How does a binder grip a surface of oily, flexible side chains that offers few hydrogen bonds beyond its backbone? That is the problem posed by a methionine-rich patch on an SCP2 domain-containing protein from Brevibacillus.

Target sequence: MTVQETMAALADKINANPAGLEGLRAVFHFQLKDSGLFQITFSENAVSVVEGGPDEAACILEMSDSNFIKLVRGELNPTMAFMMGKLKVKGDLGLSLKLQSILQKYQ

Starting nanobody: QVQLVESGGGLVQPGRSLRLSCAASGYSGDILAMAWYRQAPGKQRELVASILKSGLTAYADSVKGRFTISRDNGKNTVYLQMNSLKPEDTAVYYCNVRGTDYWGQGTQVTVSS

The predicted pose of the binder on its target:
Amino acid sequence: MTVQETMAALADKINANPAGLEGLRAVFHFQLKDSGLFQITFSENAVSVVEGGPDEAACILEMSDSNFIKLVRGELNPTMAFMMGKLKVKGDLGLSLKLQSILQKYQ
Amino acid sequence: QVQLVESGGGLVQPGRSLRLSCAASGYSGDILAMAWYRQAPGKQRELVASILKSGLTAYADSVKGRFTISRDNGKNTVYLQMNSLKPEDTAVYYCNVRGTDYWGQGTQVTVSS
Repeated sequence: MTVQETMAALADKINANPAGLEGLRAVFHFQLKDSGLFQITFSENAVSVVEGGPDEAACILEMSDSNFIKLVRGELNPTMAFMMGKLKVKGDLGLSLKLQSILQKYQ
Repeated sequence: QVQLVESGGGLVQPGRSLRLSCAASGYSGDILAMAWYRQAPGKQRELVASILKSGLTAYADSVKGRFTISRDNGKNTVYLQMNSLKPEDTAVYYCNVRGTDYWGQGTQVTVSS
């Protein structure tokens, strides 16, 4: 699967059962090494994904394309990826840690 | 102003132990995550161990089972217990508040036969 397909699959999974978001409202940028910049917007009960970064993000997550795919497939724990340096964070670390916990619910 | 001060490095023989300390000061609020990195001459700085405020830990494969990271949340101090030291562990060890550019000046660990 491509990064674009993986992003779409993640968004579909979250939107089909958004209770796991626990009311998260935030804009994140995902900077993927080869595929570039994606924006994911959380609106409490929904998520949207666009290419680029049209809005200001509270937090930027940086990782390889392959590690992103592993995260969505449940092959890499998001918090352990952060702790091992495979997921780098710029901006609000507390918000990033909340996102990491949420992503684990949807693996 | 945020300061990180590493201590506890030294010269030791293979198989011996050292305990590193890193004291953080001037940081307002809770420190959510801290880590130890190391850099050998001519190599890139590499992550050695991380610890969250919650107590969750993670380690590089090369040090698992030999090194233990711990923290004293009341003093904003992180420790690295290094057992069974090998020549390959020779490096300058740095602590870092994760998610920031706050780094200490480092403490040298030298393991030589």

Numbering is sequential along each chain, with no antibody scheme applied. All structures are predicted, and every effect comes from comparing modelled interfaces rather than from experiment. Each step changes the parent, the best design so far.

At the start, the nanobody's CDR2 loop gathers around the target's helical M83, while framework residue L47 rests on target M84. CDR1 and CDR3 both reach target F82.

## Step 1: Two charges

Problem: What does I51R/R98E do? I51 in CDR2 grazes target M83. R98 in CDR3 lies against target F82 and hydrogen-bonds to the backbone of F82 and M83.

Solution: The variant ranks far lower, with no reliable binding pose. Glutamate cannot donate arginine's hydrogen bonds, and R51 may disturb the fold, but their effects cannot be separated.

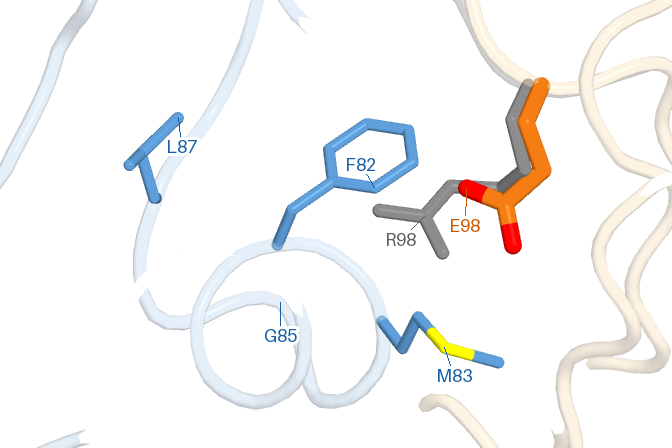
R98E overlaid on the parent's pose near target F82 and M83, with the old side chain gray, the new one orange and the target blue. Only one of the repeated predictions is pictured each time, with dashes for its possible hydrogen bonds; the discussion ignores those that don't recur across predictions.

## Step 2: Positions 33 and 50

Problem: How does A33T/S50Y fare? A33 in CDR1 touches target F82, while S50 in CDR2 contacts target M83 and hydrogen-bonds to its backbone.

Solution: Predicted affinity is much lower, and the model finds no convincing complex. Either larger side chain could crowd the interface.

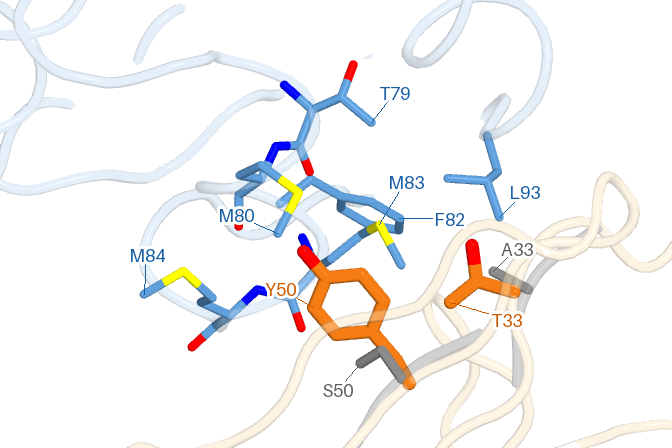
A33T/S50Y on the parent's pose, beside target F82 and M83.

## Step 3: CDR1

Problem: What follows from S28T/L32Y? S28 has no consistent target contact, and L32 leans on target L93 and L97.

Solution: The predicted effect is negative. The pose becomes uncertain, leaving no contacts to explain why.

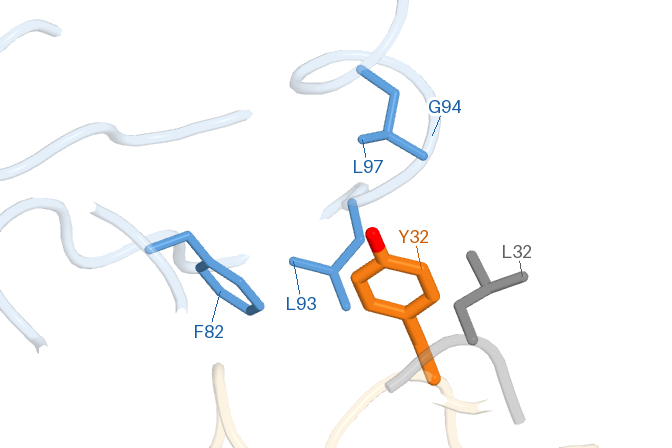
L32Y near target F82, L93 and L97.

## Step 4: Positions 32 and 98

Problem: What about L32Y/R98M? This pairs the same replacement of L32, beside target L93 and L97, with removal of the arginine bonded to the target backbone.

Solution: It ranks higher and becomes the parent. Y32 packs against target F82 and L93, and M98 against F82 and M83. Nonpolar contact plausibly outweighs the lost hydrogen bonds, though the credit belongs to the pair.

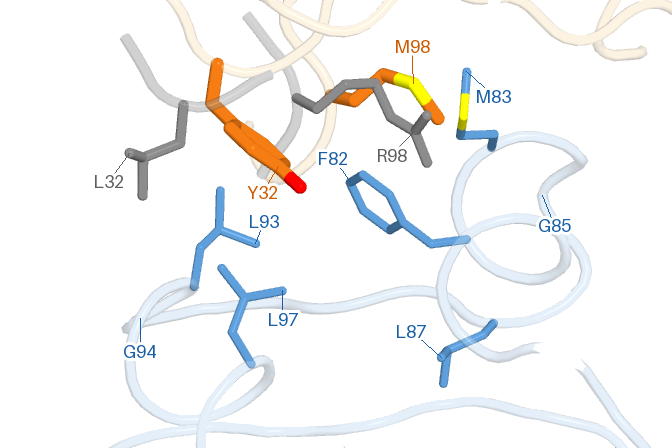
L32Y/R98M with target F82, M83 and L93.

## Step 5: An acid at 50

Problem: What happens with S50E, which replaces the serine bonded to the target's M83 backbone?

Solution: Predicted affinity is far lower, with no dependable pose. Glutamate probably loses that bond while pushing a charge against a nonpolar surface.

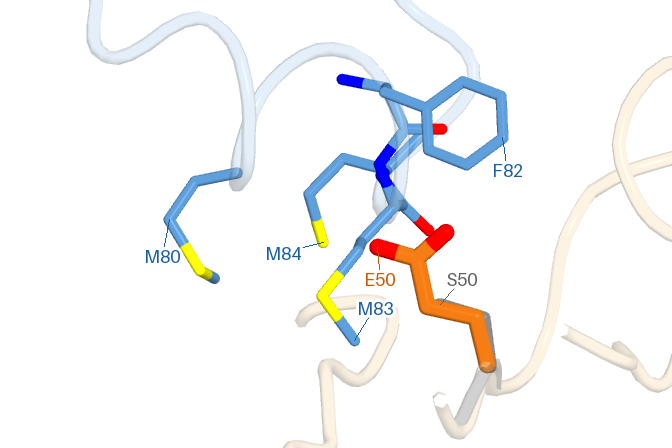
S50E on the parent's pose, near target M83 and M84.

## Step 6: A ring at 98

Problem: M98 sits against target F82 and M83. How does M98Y compare?

Solution: It ranks much lower and cannot be placed confidently. Arginine and methionine are slender and flexible, so a rigid ring may not fit the space they occupied.

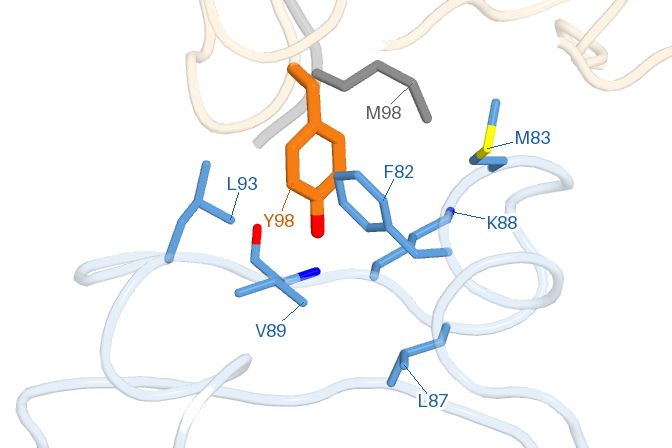
M98Y on the parent's pose, beside target F82 and M83.

## Step 7: Serine at 99

Problem: G99 in CDR3 only brushes target V89 and K90. What does G99S do?

Solution: The predicted effect is strongly negative, and no clear pose emerges. Serine may sacrifice glycine's flexibility while offering little packing in return.

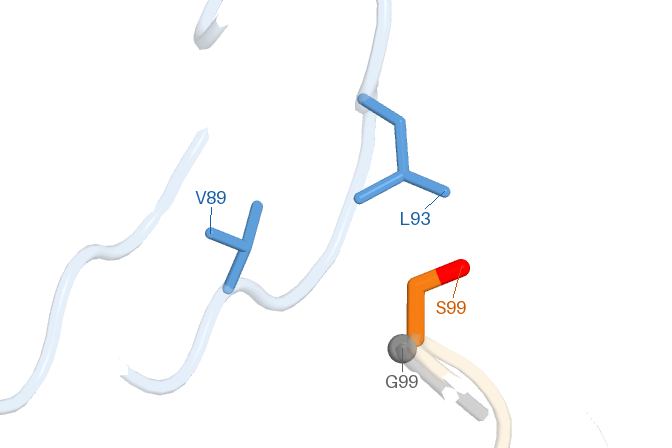
G99S on the parent's pose, near target V89 and L93.

## Step 8: Position 56

Problem: L56 in CDR2 rests on target M83. What comes of L56F?

Solution: The design ranks far lower, without a trustworthy pose. Both residues are hydrophobic, so shape is the likelier cause.

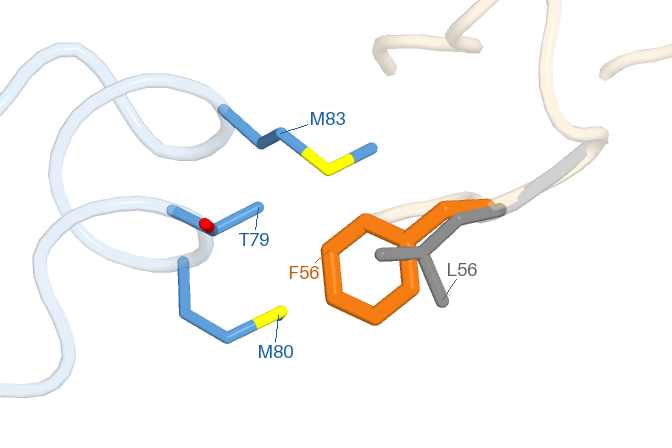
L56F on the parent's pose, near target M80 and M83.

## Step 9: Position 52

Problem: And L52F, at another CDR2 leucine touching target M83?

Solution: Predicted affinity is again much lower and the placement unresolved. The space around M83 may be too snug for a ring.

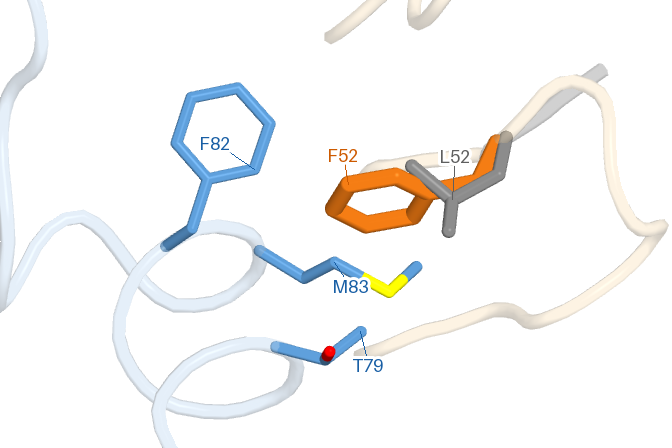
L52F on the parent's pose, beside target T79, F82 and M83.

## Step 10: Tryptophan at 99

Problem: What does G99W make of glycine's faint contact with target V89 and K90?

Solution: The predicted effect is positive, and W99 is carried forward. It packs on target V89 and L93, apparently covering hydrophobic surface that glycine and serine are too small to reach.

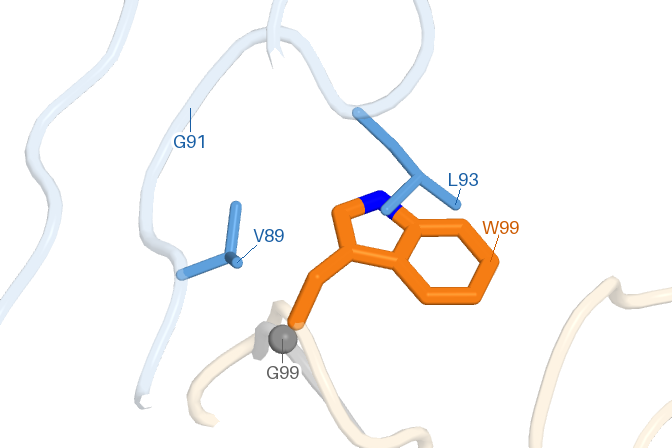
G99W with target V89, G91 and L93.

## Step 11: Position 100

Problem: T100 in CDR3 hardly touches target K90. How does T100P play out?

Solution: It ranks higher, giving a new parent. P100 makes no lasting target contact, but W99 gains a hydrogen bond to the backbone of target G91, while the nanobody's D101 loses a salt bridge to target K90. Proline may help indirectly by shaping the loop.

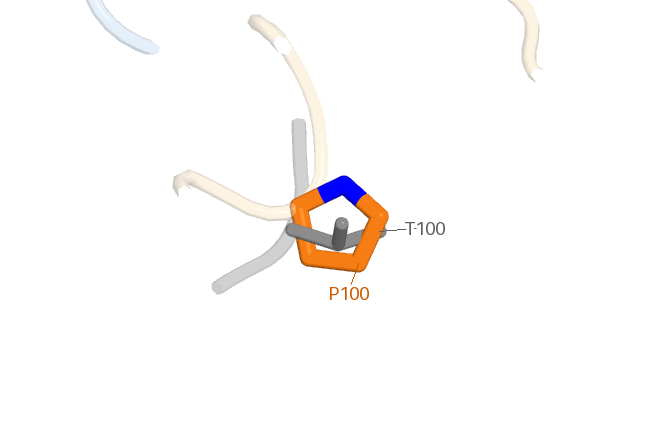
T100P, with no target residue close enough to draw.

## Step 12: Positions 98 and 99

Problem: What is the effect of M98N/W99Y? M98 contacts target F82 and M83, and W99 covers target V89 and L93 while bonding to G91.

Solution: Predicted affinity is far lower. N98 keeps only target F82. Y99 touches target G91, D92 and L93 but loses V89 and the hydrogen bond. Losses at either position could be responsible.

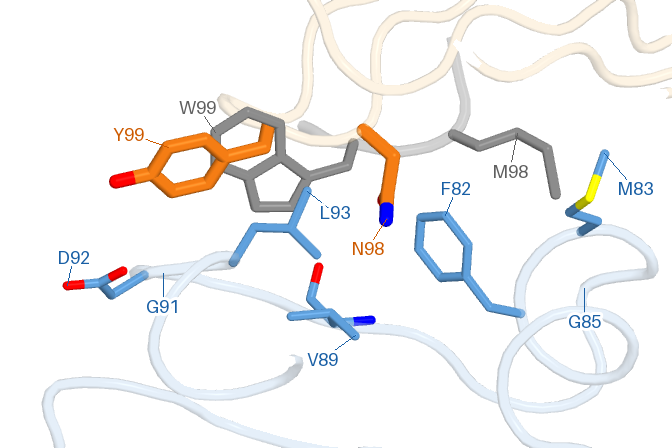
M98N/W99Y among target F82, M83, V89, G91 and L93.

## Step 13: Positions 50 and 57

Problem: How does S50T/T57F do? S50 bonds to the target's M83 backbone, and T57 in CDR2 just grazes that residue.

Solution: The pair ranks much lower, with no credible pose. Threonine keeps a hydroxyl, but its extra methyl may crowd the site. F57 could also be the cause.

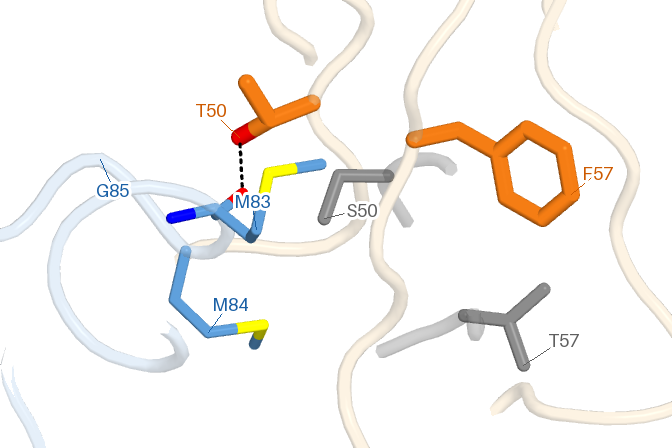
S50T/T57F near target M83 and M84.

## Step 14: The end of CDR2

Problem: A58 lies against target M83, and Y59 skims target M84. What does A58E/Y59F bring?

Solution: A large negative effect is predicted, and the pose is uncertain. A charge beside methionine is the likelier culprit, though neither change is tested alone.

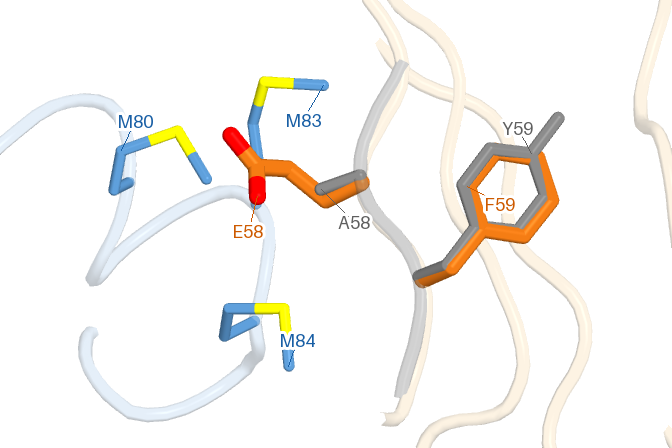
A58E/Y59F on the parent's pose, near target M83 and M84.

## Step 15: Valine at 50

Problem: What if S50V puts a nonpolar side chain where serine bonds to the target's M83 backbone?

Solution: This ranks far lower, and the model settles on no firm pose. Valine cannot make that bond. Every replacement tried here is larger than serine, so size may matter too.

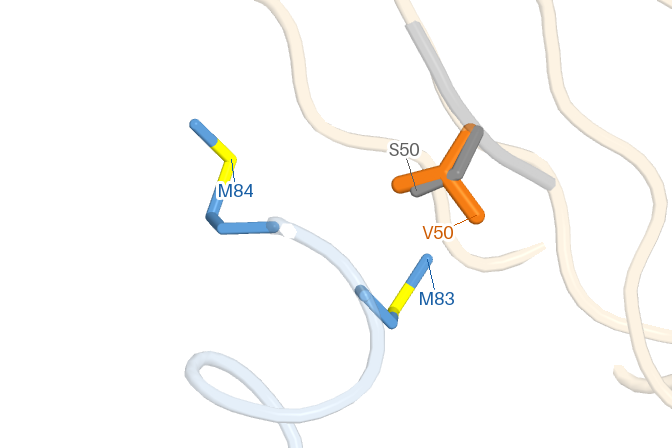
S50V on the parent's pose, beside target M83 and M84.

## Step 16: Positions 32 and 53

Problem: Where does Y32L/K53R lead? Y32 contacts target F82 and L93, whereas K53 in CDR2 has no regular partner on the target.

Solution: Predicted affinity is lower. L32 only brushes target L93, and R53 finds no steady contact. Lost tyrosine packing is a plausible reason, although the reversal is not tested alone.

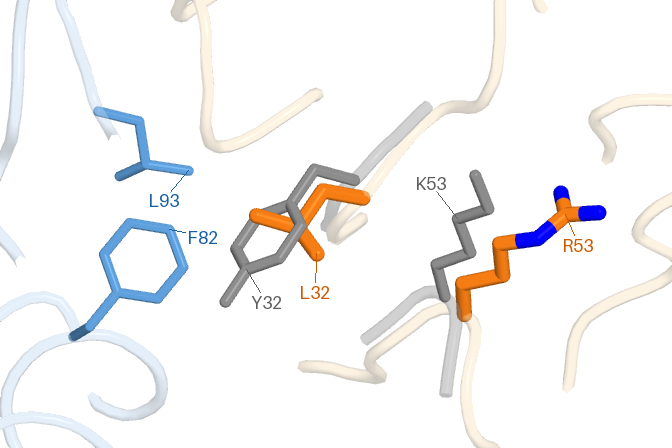
Y32L/K53R with target F82 and L93.

## Step 17: Phenylalanine at 99

Problem: W99 packs on target V89 and L93 and bonds to the G91 backbone. How does W99F compare?

Solution: It ranks lower. F99 touches target V89, K90, G91 and L93 but has no ring NH to donate a hydrogen bond, which probably explains the drop.

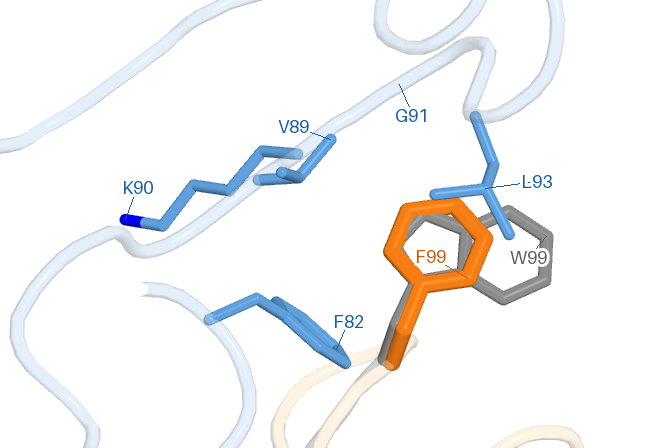
W99F among target V89, K90, G91 and L93.

## What this target wants

The best design comes from step 11 and carries L32Y/R98M/G99W/T100P. It ranks far higher than the start, with moderate confidence in its predicted interface.

Final nanobody: QVQLVESGGGLVQPGRSLRLSCAASGYSGDIYAMAWYRQAPGKQRELVASILKSGLTAYADSVKGRFTISRDNGKNTVYLQMNSLKPEDTAVYYCNVMWPDYWGQGTQVTVSS

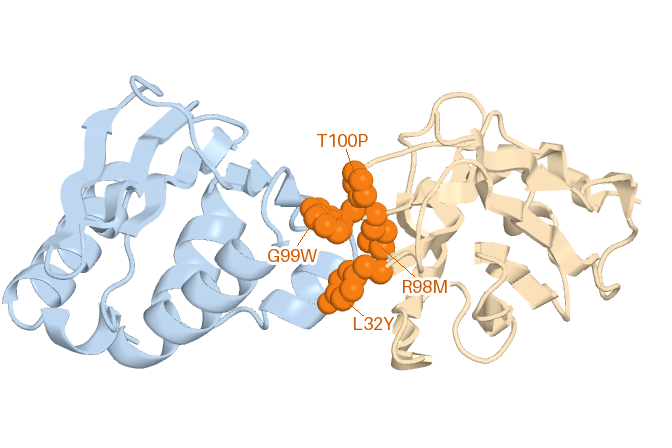
The final complex, with the target pale blue, the nanobody pale orange and the changed side chains as orange spheres.

The predictions favor a close, mostly nonpolar fit around target F82 and M83. On the nanobody, that means a small, hydrogen-bonding S50, leucines at 52 and 56, and the retained alanines at 33 and 58. An aromatic Y32 and a flexible M98, favored as a pair, both meet target F82.

In CDR3, the predictions favor tryptophan at 99, which covers target V89 and L93 and bonds to the G91 backbone, followed by proline at 100. The nanobody's L47 on target M84 and its D101 salt bridge to target K88 complete the modelled interface, though neither position is varied.

The predictions argue against replacing S50, putting rings at 52, 56 or 98, or settling for a smaller residue at 99. Every variant that adds an acid near target M83 also ranks far lower.